The target is a DUF1330 domain-containing protein from Bradyrhizobium.

Target sequence: MKILYQYVAPKVGAKIRLIEGTAFVPATPFQPATERRAFAVTLDIPGEYATFERYHDVEYAAGAFISTCEMFGDVMMRNQVVFVP

Starting nanobody, numbered sequentially along the chain: QVQLVESGGGLVQAGGSLRLSCAASGFISDDYVTWWYRQAPGKEREWVAAIYSITGSTWYADSVKGRFTISRDNAKNTVYLQMNSLKPEDTAVYYCNVGERLPGGGVGNYWGQGTQVTVSA

All structures and binding outcomes here are a computer model's predictions, and none has been measured in an experiment.

## Design 1: Y52F

The starting nanobody is our template, the design against which mutations are judged. Its Y52, in CDR2, rests against the target's L43 and F72. What happens when Y52F removes the hydroxyl and keeps the ring?

Prediction: The design is less likely to bind, by the model, and has no reliable pose. The hydroxyl had no evident hydrogen bond, so the contacts leave this loss unexplained.

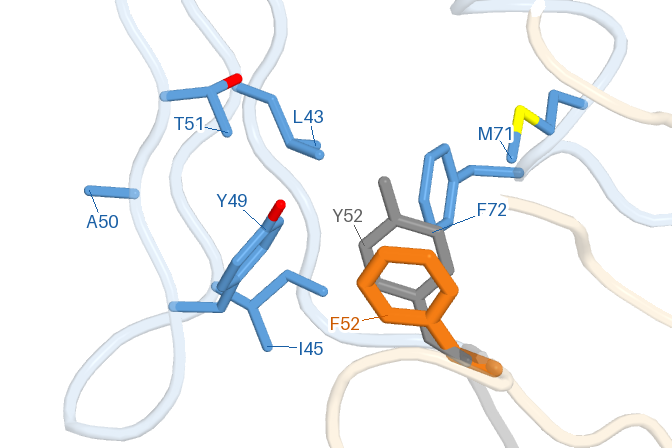
Y52F near the target's L43, Y49 and F72, with the old side chain gray, the new one orange and target residues blue. In every panel, a dashed line is a polar contact in that particular model; the discussion ignores those that don't recur across predictions.

## Design 2: Y52M/V107Q

Y52M puts a flexible chain where the ring meets the target's L43 and F72. V107Q puts an amide in CDR3, where valine lies against the target's helical S67, E70 and M71. How does the pair fare?

Prediction: A large predicted loss, with no dependable placement of the nanobody. Losing the ring may cost hydrophobic packing, but either mutation could be responsible.

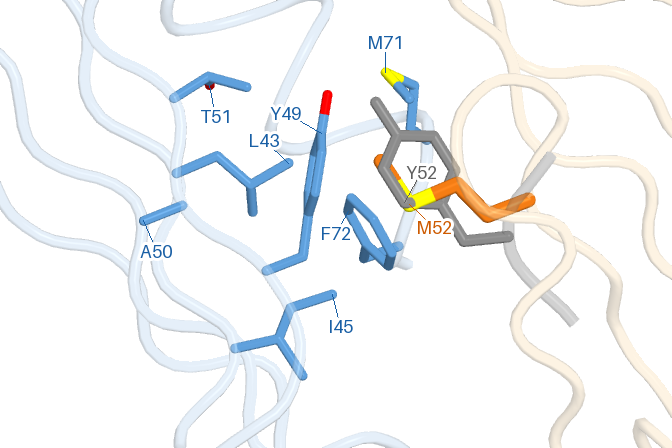
Y52M with the target's L43, I45, Y49 and F72.

## Design 3: D31E

In CDR1, D31 only grazes the target's M71. Does one more methylene matter if the charge stays the same?

Prediction: D31E is predicted to boost binding, and this design becomes the template. E31 settles against M71, perhaps because the longer chain offers more nonpolar surface to the methionine. The binder's T55 also picks up contact with the target's Y49.

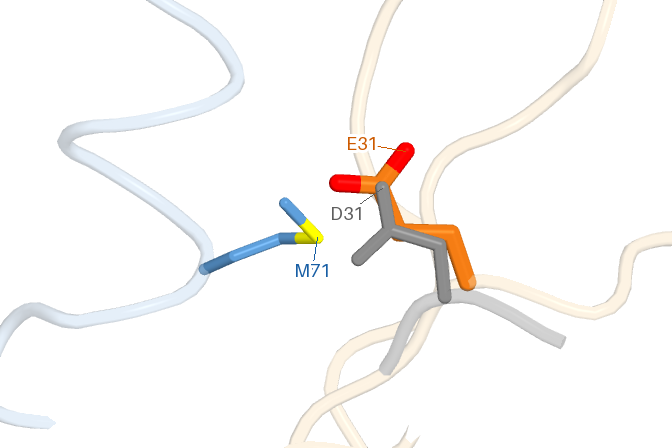
D31E beside the target's M71.

## Design 4: V107N

The binder's V107 makes nonpolar contact with the target's S67, E70 and M71. What would a small amide do here?

Prediction: Expected affinity is about the same, and the template stays. N107 keeps contact with S67 and hydrogen-bonds to E70, but leaves M71. Elsewhere, the binder's W35 gains a hydrogen bond to the M71 backbone, while its N97 and R101 lose theirs to the target's R78 and S67. The gains and losses may cancel.

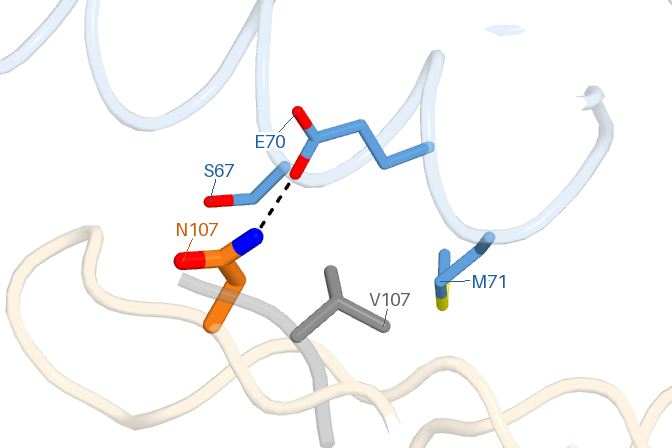
V107N with the target's S67, E70 and M71.

## Design 5: R101V

R101, in CDR3, reaches the target's helix, hydrogen-bonding to S67 and T68 and lying against M71. Can a short hydrophobic residue take over?

Prediction: R101V is expected to reduce affinity sharply, and the model finds no convincing pose. Valine has neither arginine's reach nor its side-chain hydrogen-bond donors, which probably matters on this partly polar surface.

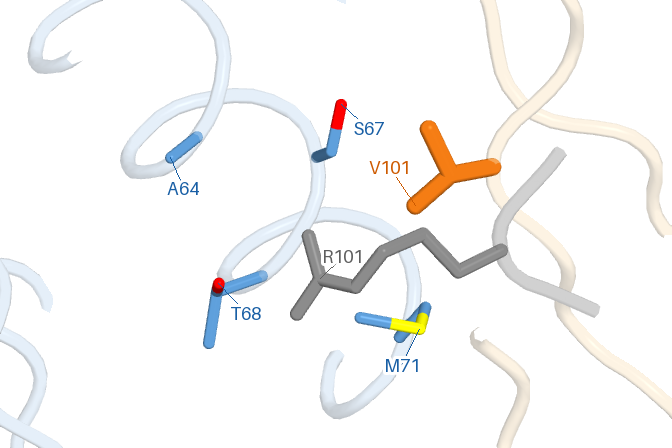
R101V facing the target's A64, S67, T68 and M71.

## Design 6: E100R/V107T

E100R reverses the charge of a CDR3 residue with no lasting target contact. V107T swaps a methyl for a hydroxyl where valine touches the target's S67, E70 and M71. What do they do together?

Prediction: A predicted gain, and both mutations enter the template. T107 sits against E70 and hydrogen-bonds to it, while R100 merely brushes M71. The binder's Y52 and I54 also gain contact with the target's Y49. Threonine may suit E70 by adding a donor within valine's shape, and the charge reversal may suit the nearby acidic residues, but their contributions cannot be separated.

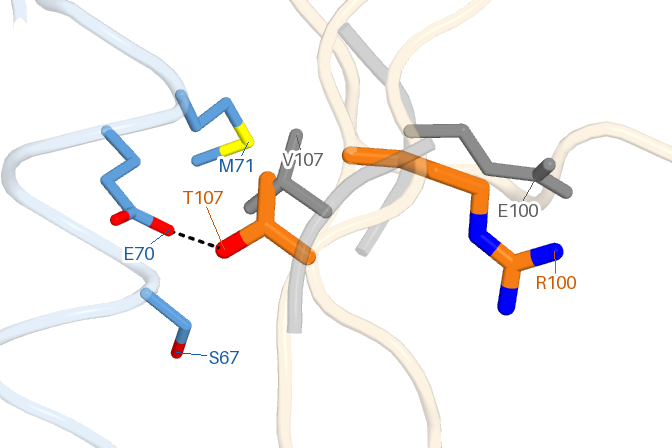
V107T and E100R with the target's S67, E70 and M71.

## Design 7: R101W

In this template, the binder's R101 forms a salt bridge with the target's E53, hydrogen-bonds to its Y55, and lies along S67, T68 and M71. Could tryptophan, also large and also a donor, do that job?

Prediction: The design is far less likely to bind, by the model, and no trustworthy pose emerges. A rigid, neutral ring cannot make the salt bridge and may fit poorly where a slender chain lay.

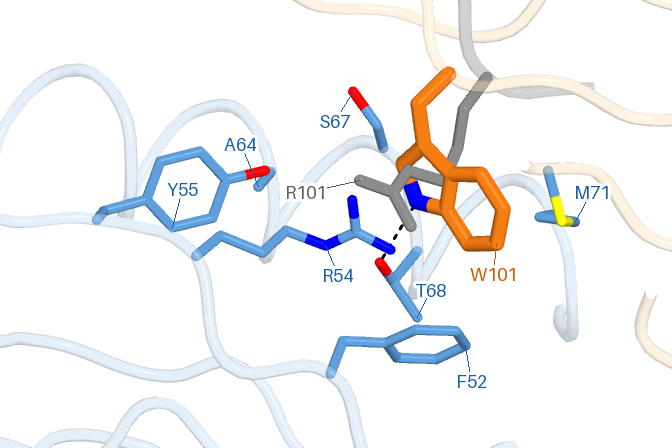
R101W among the target's Y55, S67, T68 and M71.

## Design 8: R101N

The binder's R101 links the target's strand residues E53 and Y55 with its helix. What if R101N offers a short, neutral, polar side chain?

Prediction: R101N is predicted to diminish binding, though less severely than valine or tryptophan did. N101 hydrogen-bonds to T68 and touches M71, but the links to E53 and Y55 are gone. A small polar group seems to do part of the job, with the rest needing arginine's length and charge.

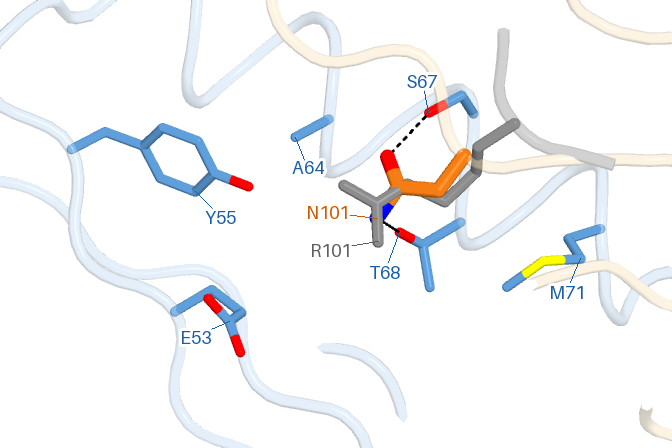
R101N with the target's E53, Y55, T68 and M71.

## Design 9: T55Y

T55, in CDR2, leans on the target's strand residue Y49. What comes of putting a large aromatic residue there?

Prediction: The model sees essentially no change in binding, so the template stands. The binder's new Y55 touches the target's E48 and Y49 and hydrogen-bonds to the E48 backbone. The position evidently has room, but the added contacts bring no clear benefit.

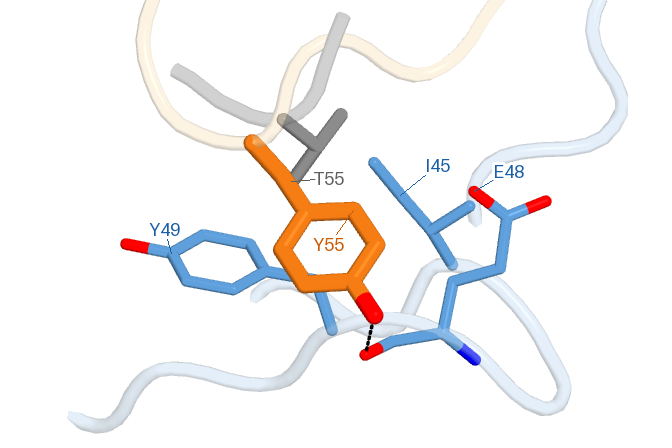
T55Y beside the target's I45, E48 and Y49.

## Design 10: G99R

G99, in CDR3, makes only glancing contact with the target's M71 and R78. How does the interface respond to a long, charged side chain in place of none?

Prediction: G99R is expected to enhance affinity and is carried into the template. R99 lies against M71 and hydrogen-bonds to the backbone of the target's E70 and G73, where the helix gives way to a loop. Carbonyls at a helix end are good partners for arginine, which may explain the gain. The binder's W35 also gains a hydrogen bond to the M71 backbone, although its Y37 loses contact with the target's V75, and its N109 loses a hydrogen bond to R78.

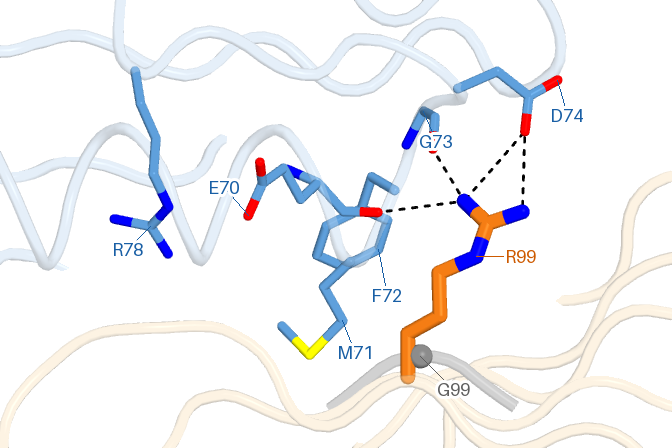
G99R with the target's E70, M71, G73 and R78.

## Design 11: Y32L

Y32, in CDR1, just skims the target's M71. What follows from exchanging its ring for leucine?

Prediction: Predicted binding holds about level, and the mutation is not kept. L32 is just as marginal a contact, which suggests that this side chain contributes little to the interface. The binder's R101 loses a hydrogen bond to the target's T68, at no clear cost.

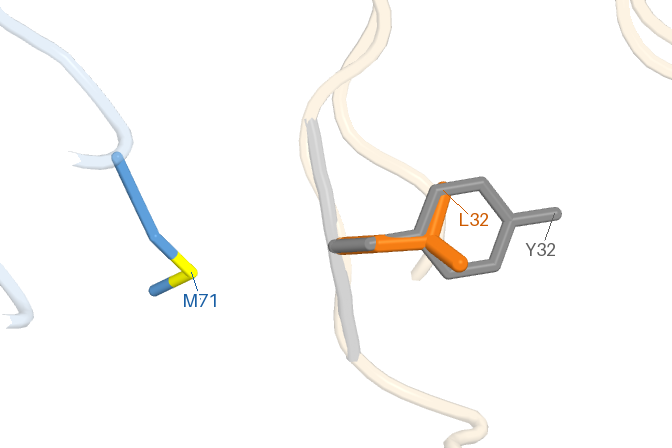
Y32L near the target's M71.

## Design 12: W35Y/G105L

W35, in CDR1, contacts the target's K11, V12 and F72 and hydrogen-bonds to the M71 backbone. G105, in CDR3, has no consistent partner. What if the first shrinks to tyrosine while the second grows to leucine?

Prediction: The result is a predicted loss. Y35 keeps F72 and hydrogen-bonds to the backbone of M71 and F72, but gives up K11 and V12. L105 reaches the target's Y60 and G63. The smaller ring may cover too little surface, or leucine may restrict the loop; this design cannot tell us which.

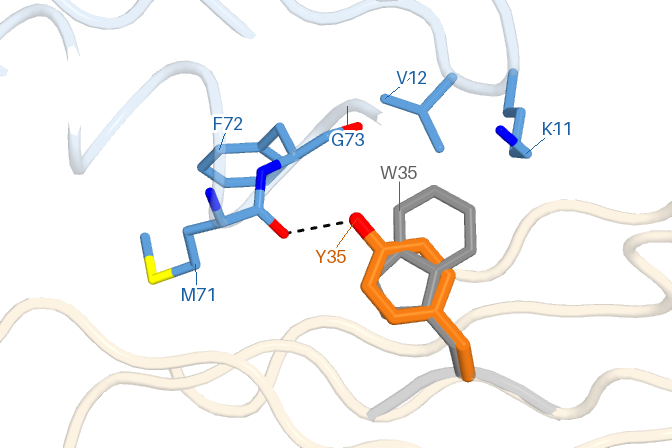
W35Y with the target's K11, V12, M71 and F72.

## Design 13: W59I

W59, in CDR2, lies against the target's V12 and I45 and hydrogen-bonds to the V12 backbone. Is isoleucine an adequate substitute?

Prediction: W59I is predicted to diminish binding greatly, leaving the pose uncertain. Isoleucine is hydrophobic but lacks the broad ring and its NH donor, so it probably cannot both cover this patch and hold the backbone.

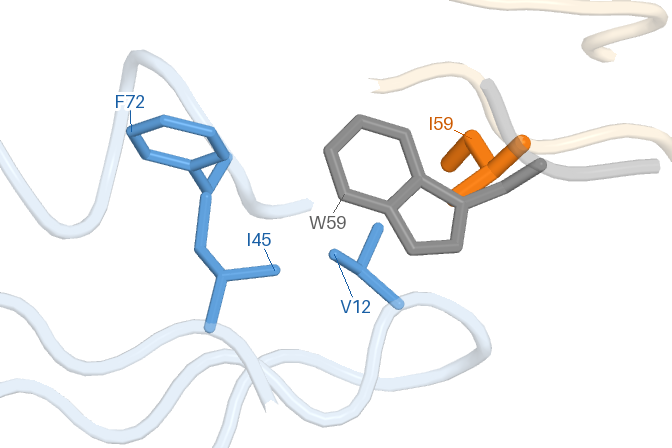
W59I facing the target's V12, I45 and F72.

## Design 14: E31D

The binder's E31 rests on the target's M71. What happens if we restore the original aspartate in the current template?

Prediction: Expected affinity barely moves, and E31 stays. D31 largely withdraws from M71, while the binder's R101 gains a hydrogen bond to the target's Y55, and its T107 and G106 backbone gain bonds to S67. These may compensate, so glutamate's earlier advantage seems to depend on the rest of the design.

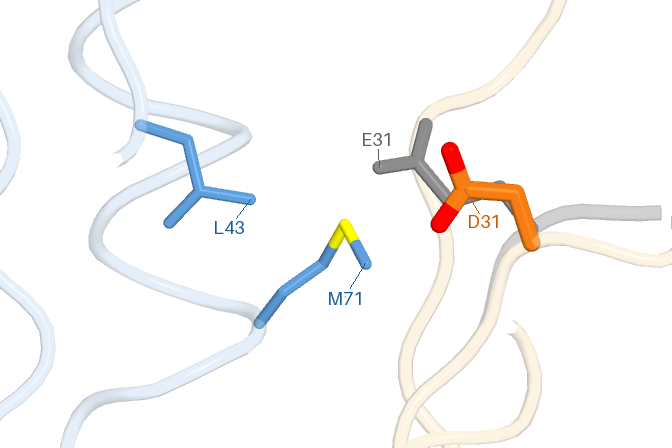
E31D with the target's L43 and M71.

## Design 15: W35M/G106W

W35M replaces the ring that spans the target's K11, V12 and F72 and bonds to the M71 backbone. G106W adds a ring in CDR3, where glycine scarcely meets the target's S67 and R78. Where does that leave binding?

Prediction: By the model, this design is much less likely to bind, and it has no credible pose. Methionine cannot supply W35's side-chain hydrogen bond, and tryptophan at 106 may crowd the loop. Either or both could be to blame.

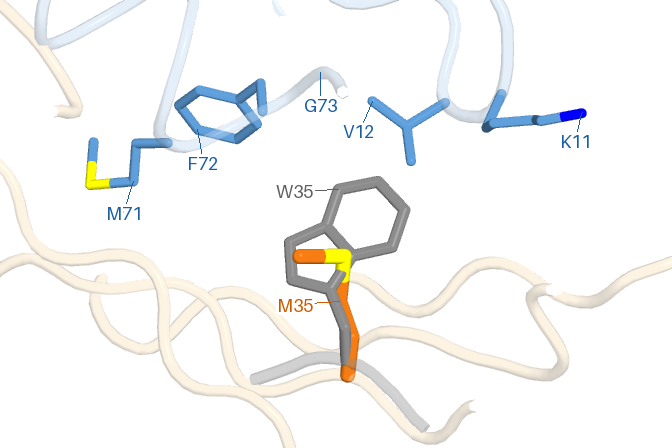
W35M, with the variant laid onto the earlier design's pose, near the target's K11, V12, M71 and F72.

## Design 16: Y52R/T55I

The binder's Y52 now touches the target's L43, I45, Y49 and F72, and its T55 touches Y49. How do arginine and isoleucine fare in these CDR2 positions?

Prediction: The pair is expected to reduce affinity. R52 forms a salt bridge with the target's E48 and keeps F72, but leaves L43, I45 and Y49, while I55 hardly touches E48. The binder's E31, I54 and R101 also lose some packing. The salt bridge may be poor payment for the hydrophobic contacts, though both mutations are in play.

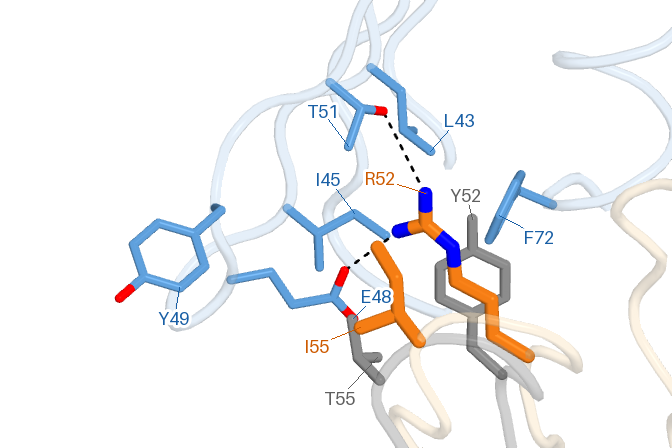
Y52R and T55I with the target's L43, I45, E48, Y49 and F72.

## Design 17: T55I/T107R

T55I makes the binder's contact with the target's Y49 more hydrophobic. T107R puts a positive charge where threonine hydrogen-bonds to the target's E70. What is the combined effect?

Prediction: No appreciable change in binding is predicted, and the template remains. I55 keeps Y49, while R107 lies along S67 and E70 and forms a salt bridge with E70. That bridge may be worth little more than threonine's hydrogen bond. Since T55I is tolerated here, Y52R is the likelier cause of the previous loss.

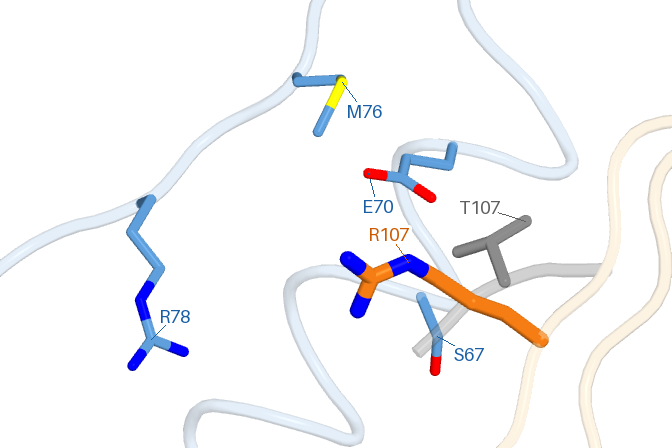
T107R with the target's S67, E70 and R78.

## Design 18: V33F

V33, in CDR1, nestles against the target's M71 and F72. What does a larger hydrophobic side chain do here?

Prediction: V33F brings a large predicted loss. F33 keeps both contacts and reaches the target's V12, but the binder's Y52 loses contact with L43. The ring may overfill a space suited to valine and disturb its neighbors.

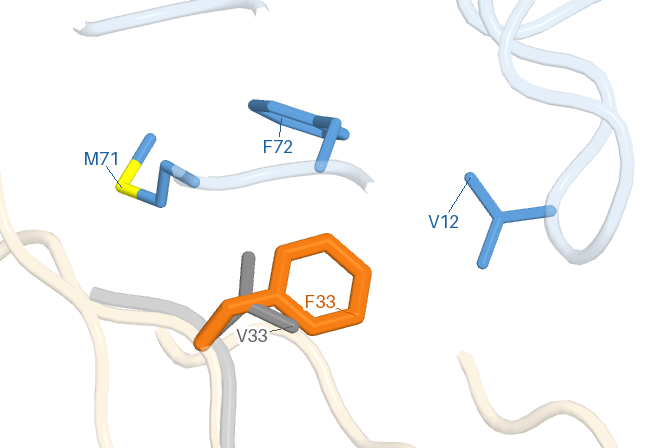
V33F among the target's V12, M71 and F72.

## What this target wants

The best design overall is design 10, carrying D31E/G99R/E100R/V107T. By the model, it is far more likely to bind than the starting nanobody, although its interface is predicted with only moderate confidence.

Final sequence: QVQLVESGGGLVQAGGSLRLSCAASGFISDEYVTWWYRQAPGKEREWVAAIYSITGSTWYADSVKGRFTISRDNAKNTVYLQMNSLKPEDTAVYYCNVRRRLPGGGTGNYWGQGTQVTVSA

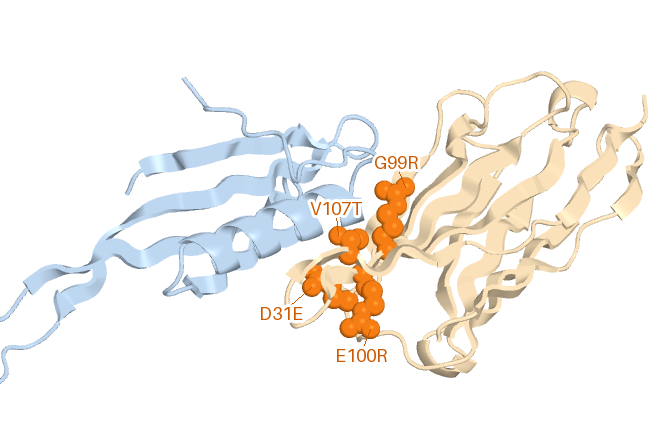
The whole final complex, with the target pale blue, the binder pale orange and the side chains that differ from the start as orange spheres.

The predictions favor close-fitting hydrophobic cover for the target's M71 and F72 and the neighboring V12, L43, I45 and Y49. On the binder, that means a compact valine at 33, tyrosine at 52 and tryptophan at 59. Tryptophan also looks preferable at 35, though it was only replaced alongside other mutations.

In CDR3, the model favors arginine at 101 to reach the target's E53 and T68, and arginine at 99 to bond with the backbone at the helix end. Threonine at 107, facing the target's E70, helped in combination with R100, though other polar residues appear tolerated there. The binder's positions 32 and 55 look permissive, and glutamate's edge at 31 depends on context.

The predictions argue against enlarging the binder's V33, shrinking its interface tryptophans, or replacing Y52 or R101. A new hydrogen bond or salt bridge is no guarantee of a predicted gain, especially if it costs hydrophobic packing.